# Antibody substitutions at an exposed loop of a HEPN domain protein

The target is a HEPN domain-containing protein from the DPANN group. Its site poses a mixed chemical problem: an exposed loop and its flanking helices place aromatic and aliphatic side chains among charges of both signs. A binder must cover nonpolar surface while accommodating those charges and the loop's polar backbone.

Target sequence: MNTELMNWEQCKEEFIREVHVDYDKVRSILKMCAVRLRVLEQIQLDDETASIIAEDYYEIVKEYLTALMLTNGLKSSNHECLVSFFNQKYSDKDYEVKLLYELKKVRNRISYEGFFVDKSYVQRNKLEWQHIIELLDKEIKEKLKSN

Starting antibody Fv, heavy and light variable domains: VH: QVQLQESGPGLVKPSETLSLTCTVSGGSISTSGDYWGWIRQPPGKGLEWIGSIYSSGSTNYNPSLKSRVTISVDTSKNQFSLKMNSMTAADTAVYYCARATHYRDEDGLVSRSLTFDYWGQGTLVTVSS VL: QSALTQPPSVSGAPGQRVAISCTGSSAVIPGRGQLHWYQQLPRTAPKLLIYGTSKRRSGVPDRFSGSQSGTSASLVITGLQPEDEADYFCQSWDKNLNSQVFGTGTKVTVL

Folding the sequences together gives this model.
Amino acid sequence: MNTELMNWEQCKEEFIREVHVDYDKVRSILKMCAVRLRVLEQIQLDDETASIIAEDYYEIVKEYLTALMLTNGLKSSNHECLVSFFNQKYSDKDYEVKLLYELKKVRNRISYEGFFVDKSYVQRNKLEWQHIIELLDKEIKEKLKSN
Amino acid sequence: QVQLQESGPGLVKPSETLSLTCTVSGGSISTSGDYWGWIRQPPGKGLEWIGSIYSSGSTNYNPSLKSRVTISVDTSKNQFSLKMNSMTAADTAVYYCARATHYRDEDGLVSRSLTFDYWGQGTLVTVSS
Amino acid sequence: QSALTQPPSVSGAPGQRVAISCTGSSAVIPGRGQLHWYQQLPRTAPKLLIYGTSKRRSGVPDRFSGSQSGTSASLVITGLQPEDEADYFCQSWDKNLNSQVFGTGTKVTVL
């Protein structure tokens, strides 16, 4: 278990708000994510593009997590709480939670702490990020089908 | 072991161009991941990064000096060089060449700061009429 | 003046502890692992001492240590010895200028 991840009860008290579920907004987010993912996958991976690609995968995942949370009538003001939401919702996905948390940390280090990743870092992680995106897409679409 | 040695004139007239060469031995200047830098130190003062060149030829320069600095590589001689135009008395300094690499942490992330792990002995350049 | 500020001098008797600060904005000290330290003995070239904030270069004695808290970094020398008398420089990357930056330098005097 990742002890650095803010627990869901703290997230609910400090950063989570209840909102009206807007399924058209959720569909719009999914459409945008699909376009961004398609564009992202056209970018040639090399040492110069690797950090941009990693950051873009994070942004896509963040938007998917936001959409999933919206289908549950919730909104977060804190990006870590998006990961905490996923963790409490999927009790059998500890590995995916760890990957999500690490991707958030890597993006922060690239964006704010003066670091970058190379081609091999993205190669090692890309399939796992795509797996998470496919999981989230499926879960959200099932929710949309019912509504 | 990588070793570096600066060579060039010790005296330059005002308004003229400084040309220095750094000869690299004990390793190849073309090694992937390696940067080759110039740093200077006015007598009794601190260190100032001038610029660096990556093994593929890509350059990065101190913005305060960029307009008059060129760093280049001659792979056939295993050398890199510094050209600095329009020298003034304020440019009097010891000029060092150095090898650098990026720090890579345990998570595989790479620091944008360079670690200058091998230095030449330095060469004094005086700008005087 | 340099964006990385160090005290001009510190002194200590043999065996004592001295600390050298290196401070700047978050643009110059953006995160851990960006800061390196160099020792420059009289009339010699600088020598890499500490890299990645706290990692000692091979051959550097345990009495040298580096640390960072926020935008302030520190080099500590314990058990100060006469051969430690030198100038010490921190160095980092400035994200706004995309530029390598050295600190103002600190002269360590052994009394």
């Amino acid at each position: 278990m990742n002890t650095e991840l803010m627990n869901w009860e703290q997230c609910k008290e400090e950063f989570i708000r209840e909102v009206h579920v807007d399924y058209d907004k959720v569909r719009s987010i999914l459409k945008m994510c699909a376009v961004r993912l398609r564009v992202l996958e056209q970018i040639q991976l090399d040492d110069e593009t690797a950090s941009i690609i990693a950051e873009d995968y994070y942004e896509i995942v963040k938007e998917y997590l936001t959409a999933l949370m919206l289908t549950n009538g919730l909104k977060s003001s804190n990006h870590e709480c998006l990961v905490s939401f996923f963790n409490q919702k999927y009790s059998d996905k500890d590995y995916e939670v760890k990957l999500l948390y690490e991707l958030k940390k890597v993006r922060n280090r690239i964006s704010y702490e003066g670091f970058f990743v190379d081609k091999s870092y993205v190669q090692r992680n890309k399939l796992e990020w795509q797996h998470i995106i496919e999981l989230l897409d499926k879960e959200i679409k099932e929710k949309l089908k019912s509504n | 072991q990588v070793q570096l040695q600066e060579s060039g004139p010790g005296l330059v007239k005002p308004s003229e161009t400084l040309s220095l060469t750094c000869t690299v031995s004990g390793g190849s200047i073309s090694t992937s991941g390696d940067y080759w830098g110039w740093i200077r130190q006015p007598p009794g003062k601190g260190l100032e990064w001038i610029g660096s060149i990556y093994s593929s030829g890509s350059t990065n320069y101190n913005p305060s000096l960029k307009s008059r600095v060129t760093i280049s590589v001659d792979t056939s001689k295993n050398q890199f060089s510094l050209k600095m135009n329009s020298m003034t008395a304020a440019d009097t300094a010891v000029y060092y060449c150095a090898r650098a690499t990026h720090y890579r942490d345990e998570d595989g992330l790479v620091s944008r700061s360079l670690t200058f792990d091998y230095w030449g002995q330095g060469t004094l350049v005086t700008v005087s009429s | 003046q340099s964006a990385l500020t160090q005290p001009p001098s510190v002194s200590g008797a043999p065996g004592q502890r001295v600390a050298i600060s290196c401070t700047g904005s978050s643009a110059v000290i953006p995160g851990r692992g960006q800061l390196h330290w160099y020792q420059q003995l009289p009339r010699t070239a600088p020598k890499l001492l500490i890299y990645g904030t706290s990692k000692r270069r091979s051959g550097v004695p345990d009495r040298f240590s580096g640390s960072q808290s926020g935008t302030s970094a520190s080099l500590v020398i314990t058990g100060l010895q006469p051969e430690d008398e030198a100038d010490y420089f921190c160095q980092s990357w400035d994200k706004n200028l995309n530029s390598q930056v050295f600190g103002t330098g600190t002269k360590v005097t052994v009394l």

Numbering is sequential along each chain and follows no antibody convention. All structures and outcomes here are computational predictions, not laboratory measurements.

Initially, heavy CDR-H3 hydrogen-bonds to the backbone of target G114 and F116, covers nearby hydrophobic residues, and forms salt bridges with target R109 and D118. The light chain meets target E113 through F115. Each design is built from, and compared with, the current lead.

## Heavy R to K at position 104; light Q to H at position 34

In this model, these substitutions appear to improve binding. Heavy K104, in CDR-H3, preserves the salt bridge to target D118. Light H34, in CDR-L1, still hydrogen-bonds to the target E113 backbone and rests against G114 and F115, but loses glutamine's bond to G114. Heavy L109 also loses contact with target V106. The contacts do not explain the gain, and neither substitution can be credited alone. Both are carried forward.

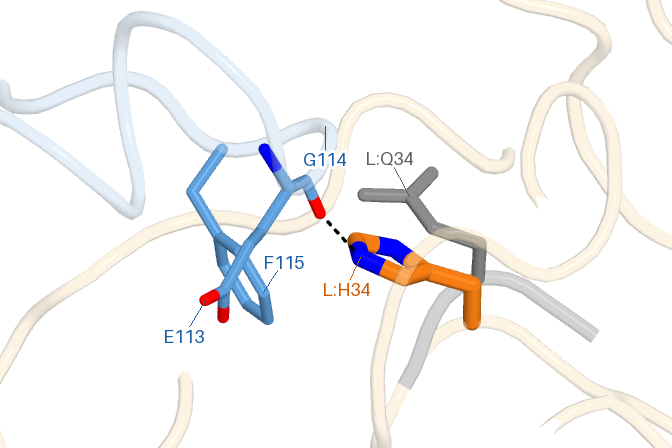
Light Q to H at position 34 beside target E113, G114 and F115, with the old side chain gray, the new one orange and the target blue. Dashes in these pictures mark polar contacts in a single prediction; the text goes by what most predictions agree on, which may be fewer bonds.

## Heavy S to G at position 111

Following this substitution, the target is predicted to be bound far more weakly than by the current lead. Serine lies against target F115; with glycine, no reliable binding geometry emerges. Removing the side chain probably sacrifices that contact and loosens CDR-H3 between two residues that bond to the target backbone. Serine stays.

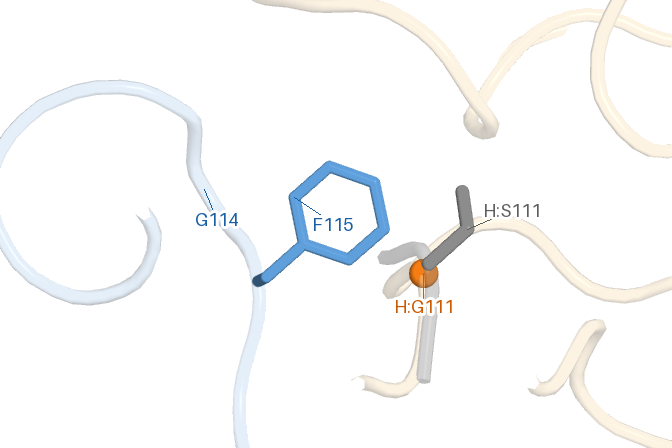
Heavy S to G at position 111, with target G114 and F115.

## Heavy V to T at position 110

When threonine is introduced in CDR-H3, predicted binding weakens. Like valine, it pairs its backbone with target F116 and rests against that residue. The two are similar in shape, so the likely cost is a hydroxyl replacing a methyl beside an aromatic ring. Valine is retained.

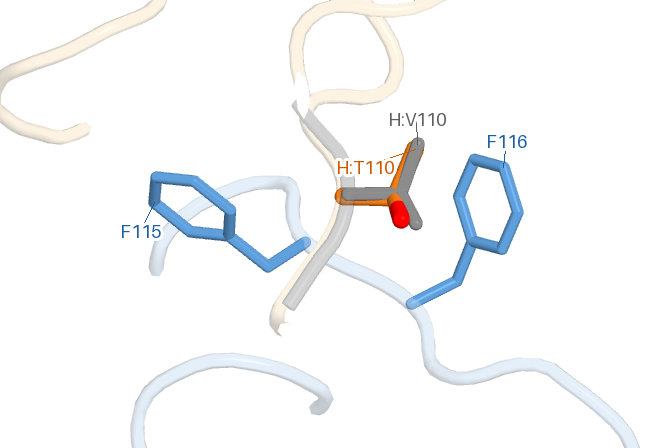
Heavy V to T at position 110, with target F115 and F116.

## Light H to F at position 34

With phenylalanine here, the binder is expected to bind far less avidly. Histidine hydrogen-bonds to the target E113 backbone and contacts G114 and F115, whereas the variant cannot be placed with confidence. Phenylalanine lacks the side-chain hydrogen bonding that both histidine and glutamine offer, which plausibly explains the loss. The lead keeps histidine.

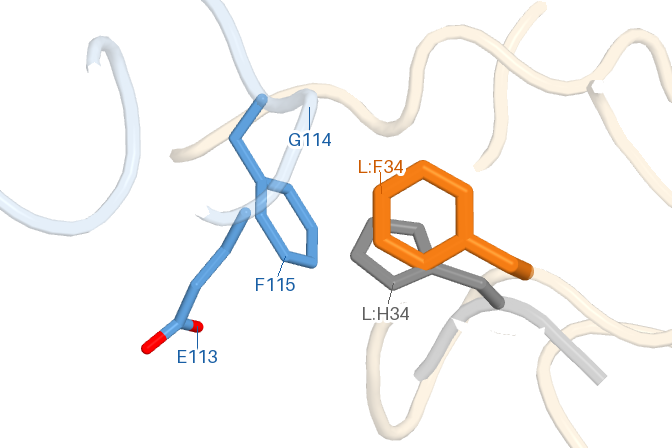
Light H to F at position 34, with target E113, G114 and F115.

## Heavy H to M at position 102, K to S at 104 and D to W at 105

In this model, these three CDR-H3 substitutions appear to leave the binder much worse at binding. The original residues contact target F116 and form salt bridges to D118 and R109, respectively; the variant has no dependable pose. Removing two charges while adding a bulky indole may be responsible, but the effects cannot be separated. None is kept.

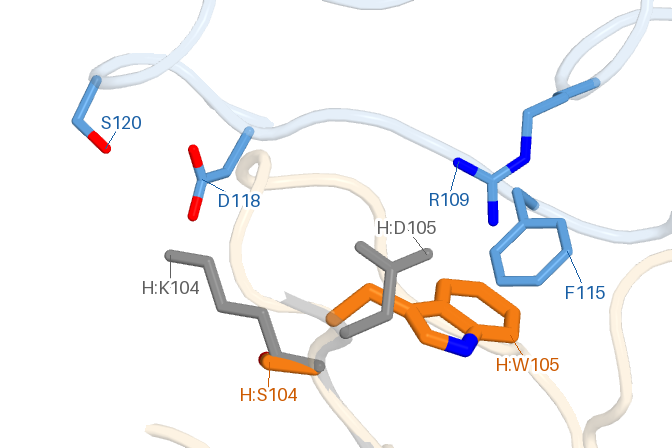
Heavy D to W at position 105 and K to S at 104, laid onto the earlier design's pose, with target R109, F115, D118 and S120.

## Heavy K to Q at position 104

Following this substitution alone, computed binding falls far below that of the current lead. Lysine's salt bridge to target D118 gives way to a glancing contact. Glutamine is long and polar but neutral, which suggests that the positive charge shared by lysine and arginine is what matters. Lysine remains.

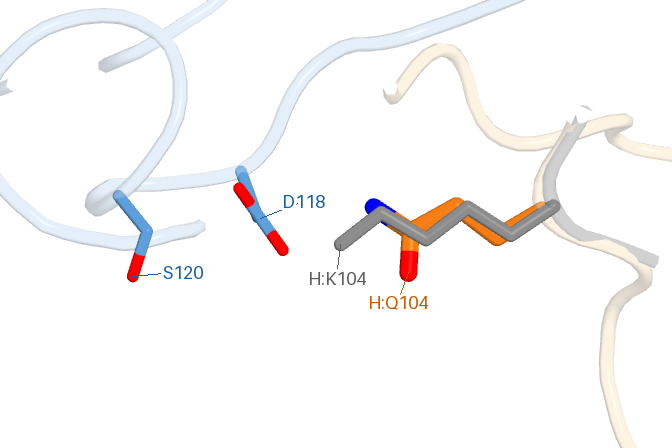
Heavy K to Q at position 104, with target D118 and S120.

## Heavy H to R at position 102, D to E at 105 and L to F at 109

When these substitutions are applied, the modelled interaction weakens. Heavy R102 still contacts target F116, and heavy E105 keeps the salt bridge to target R109 while reaching F115. Heavy F109 retains leucine's contacts with target R109, F115 and V117, exchanging Y121 for V106. These modest shifts offer no clear cause, and the lead is unchanged.

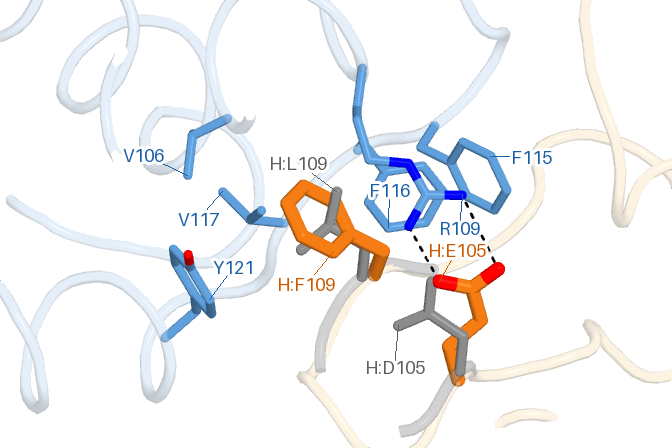
Heavy L to F at position 109 and D to E at 105, with target V106, R109, F115, F116, V117 and Y121.

## Heavy D to P at position 107 and R to K at 112; light G to I at position 31

With this combination, the binder may well bind far less avidly, according to the prediction. Heavy P107 trades a salt bridge to target R109 for a backbone hydrogen bond to target R124. Heavy K112 keeps arginine's contacts with target G114 and F116, and light I31 presses on target E113, which glycine only grazed. Heavy L109, however, loses target V117 and Y121, perhaps because proline reshapes CDR-H3. The set is discarded.

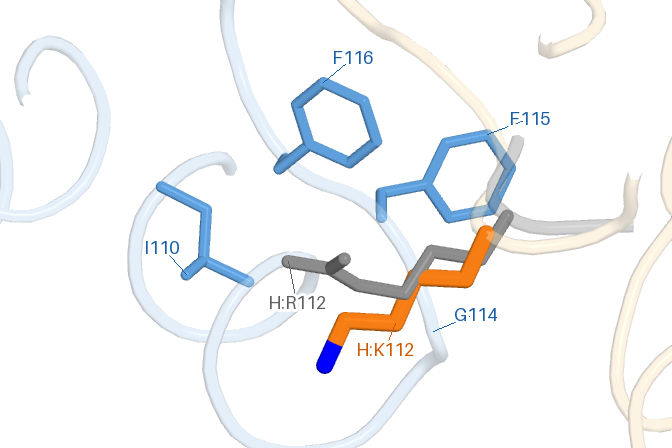
Heavy R to K at position 112, with target I110, G114, F115 and F116.

## Heavy H to N at position 102 and R to L at 112; light K to R at position 95

In this model, these substitutions appear to impair binding. Heavy N102 still touches target F116, and heavy L112 preserves the backbone bond to target G114 and the packing on G114 and F116. Light R95, in CDR-L3, bonds to the target Y112 backbone as lysine does. Unchanged contacts leave the decline unexplained, and the lead stands.

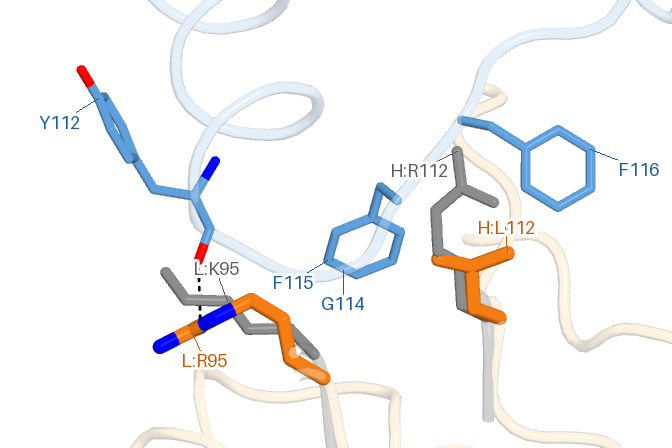
Heavy R to L at position 112 and light K to R at 95, with target Y112, G114, F115 and F116.

## Heavy V to I at position 110

Following this substitution, the target is predicted to be bound better than by the current lead. Isoleucine keeps valine's backbone bond and packing with target F116, and also reaches target D118. Together with the threonine result, this suggests a preference for a branched, nonpolar side chain that covers more surface. Isoleucine is carried forward.

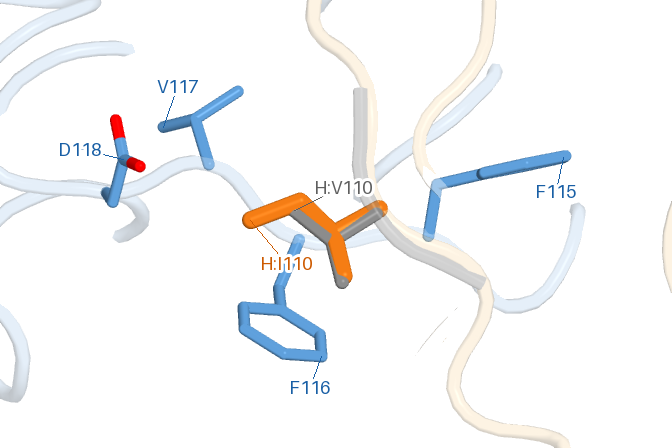
Heavy V to I at position 110, with target F115, F116, V117 and D118.

## Heavy L to F at position 109

When phenylalanine is introduced alone, predicted binding should remain about the same. Both side chains contact target V106, R109, F115, V117 and Y121, so this largely hydrophobic patch seems to accept either. Heavy D107 loses its salt bridge to target R109 with no evident net penalty. Leucine stays in the lead.

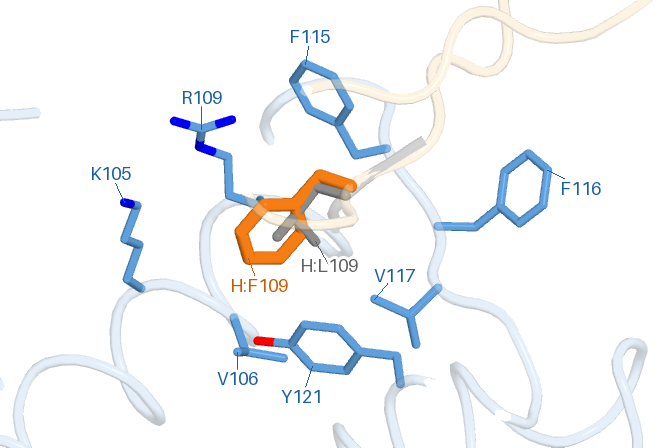
Heavy L to F at position 109, with target K105, V106, R109, F115, F116, V117 and Y121.

## Heavy I to P at position 110 and S to E at 111; light G to D at position 33

With these substitutions, the binder is expected to bind much less avidly, and no convincing pose is found. In the lead, heavy I110 engages target F116 and D118, heavy S111 touches target F115, and light G33 makes no consistent contact. Proline lacks a backbone NH and could disrupt pairing with target F116, while the new acids may be unwelcome near target F115 and E113. Their roles are unresolved, and none is adopted.

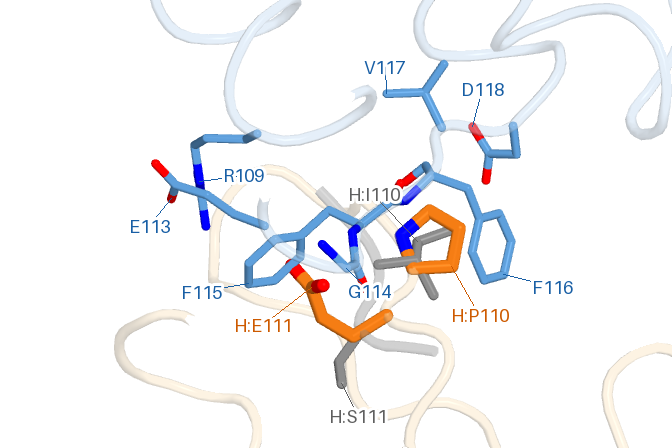
Heavy I to P at position 110 and S to E at 111, laid onto the earlier design's pose, with target R109 and E113 through D118.

## Light G to K at position 31 and R to Y at 32

In this model, these CDR-L1 substitutions appear to weaken binding greatly. Light K31, like glycine, only brushes target E113. Light Y32 replaces a marginal contact with target F115 by packing and a backbone hydrogen bond with target R109. The added contacts do not explain the decline; the loop may need glycine's conformational freedom, though this is not tested alone. Both are dropped.

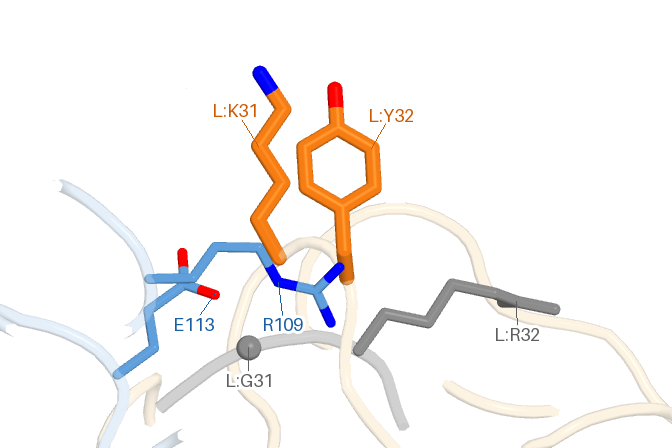
Light R to Y at position 32 and G to K at 31, with target R109 and E113.

## Heavy Y to D at position 54

Following this CDR-H2 substitution, the target is predicted to be bound about as well as by the current lead. Neither residue makes sustained contact with the target, which probably explains why so large a chemical change is tolerated. Tyrosine is retained.

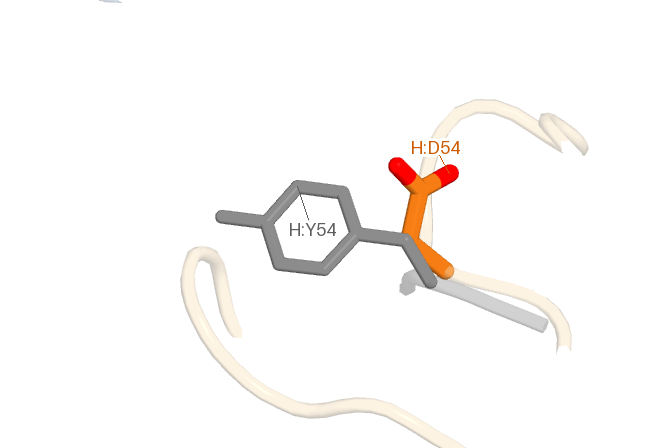
Heavy Y to D at position 54, with no target residue close enough to be drawn.

## Heavy D to N at position 105; light P to L at position 30

When these substitutions are applied, modelled binding persists essentially unchanged. Heavy N105 gives up the salt bridge to target R109 and only skims F115, while light L30 loses proline's contact with target E113. Heavy D107 also loses its bridge to target R109, and heavy S111 its contact with target F115. These salt bridges thus seem dispensable, perhaps because water competes for them. The lead is unchanged.

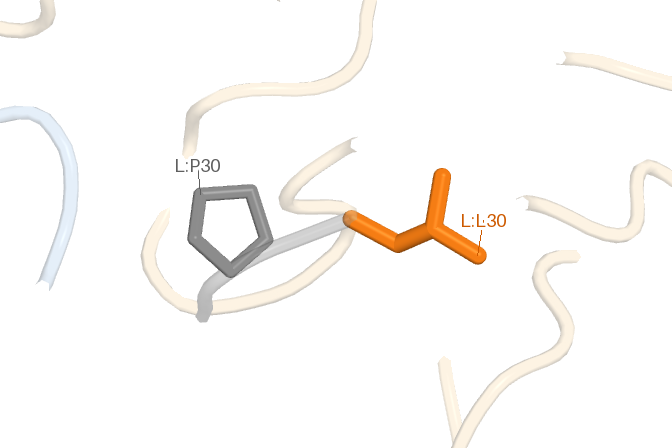
Light P to L at position 30, with the old binder laid onto the new pose and no target residue close enough to be drawn.

## Heavy D to Q at position 105 and L to F at 109; light W to L at position 93

With these substitutions, the binder is predicted to bind more avidly. Heavy Q105 exchanges the salt bridge to target R109 for packing on F115. Heavy F109 keeps target V106, R109, F115 and V117 but loses Y121, and light L93, in CDR-L3, only grazes target G114, which tryptophan lay against. Heavy R112 gains contact with target F115 as heavy S111 loses it, and heavy D107 loses its salt bridge.

Repacking around target F115 may underlie the gain. Heavy F109 alone makes little difference, so the other substitutions or their combination probably contribute. All three are carried forward.

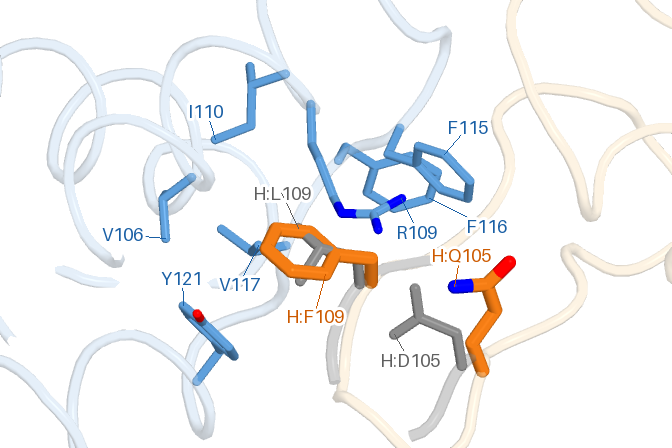
Heavy L to F at position 109 and D to Q at 105, with target V106, R109, I110, F115, F116, V117 and Y121.

## The resulting design

The best design overall carries heavy K104, Q105, F109 and I110 with light H34 and L93. It is predicted to bind far better than the starting antibody, with a confidently modelled interface.

Final sequence: VH: QVQLQESGPGLVKPSETLSLTCTVSGGSISTSGDYWGWIRQPPGKGLEWIGSIYSSGSTNYNPSLKSRVTISVDTSKNQFSLKMNSMTAADTAVYYCARATHYKQEDGFISRSLTFDYWGQGTLVTVSS VL: QSALTQPPSVSGAPGQRVAISCTGSSAVIPGRGHLHWYQQLPRTAPKLLIYGTSKRRSGVPDRFSGSQSGTSASLVITGLQPEDEADYFCQSLDKNLNSQVFGTGTKVTVL

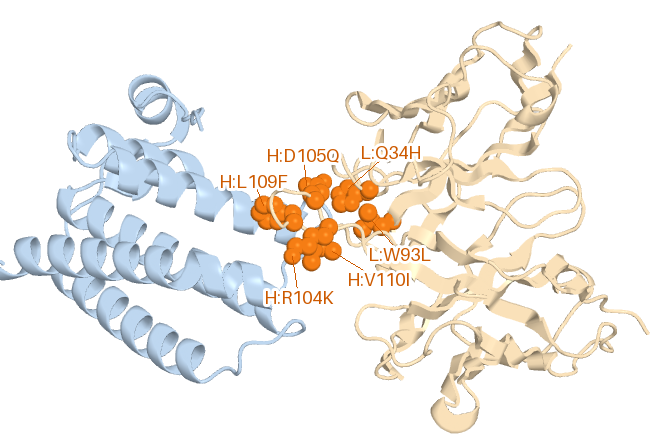
The whole final complex, with the target pale blue, the binder pale orange and side chains that differ from the start as orange spheres.

## What the target asks of a binder

The predictions favor a CDR-H3 whose backbone, at heavy 110 and 112, pairs with target F116 and G114. Around this pairing, they favor isoleucine at heavy 110, serine at heavy 111, and leucine or phenylalanine at heavy 109 over the hydrophobic patch. Heavy 104 needs a positive charge facing target D118, and light 34 a hydrogen-bonding side chain for the target E113 backbone. Salt bridges to target R109 appear optional, and neutral glutamine is accommodated at heavy 105.

The clearest changes to avoid are a neutral heavy 104, a polar heavy 110, glycine at heavy 111 and phenylalanine at light 34. Prolines in CDR-H3 and replacements of heavy H102, heavy R112 or light G31 also accompany weaker predicted binding, although only in combinations that leave their individual effects uncertain.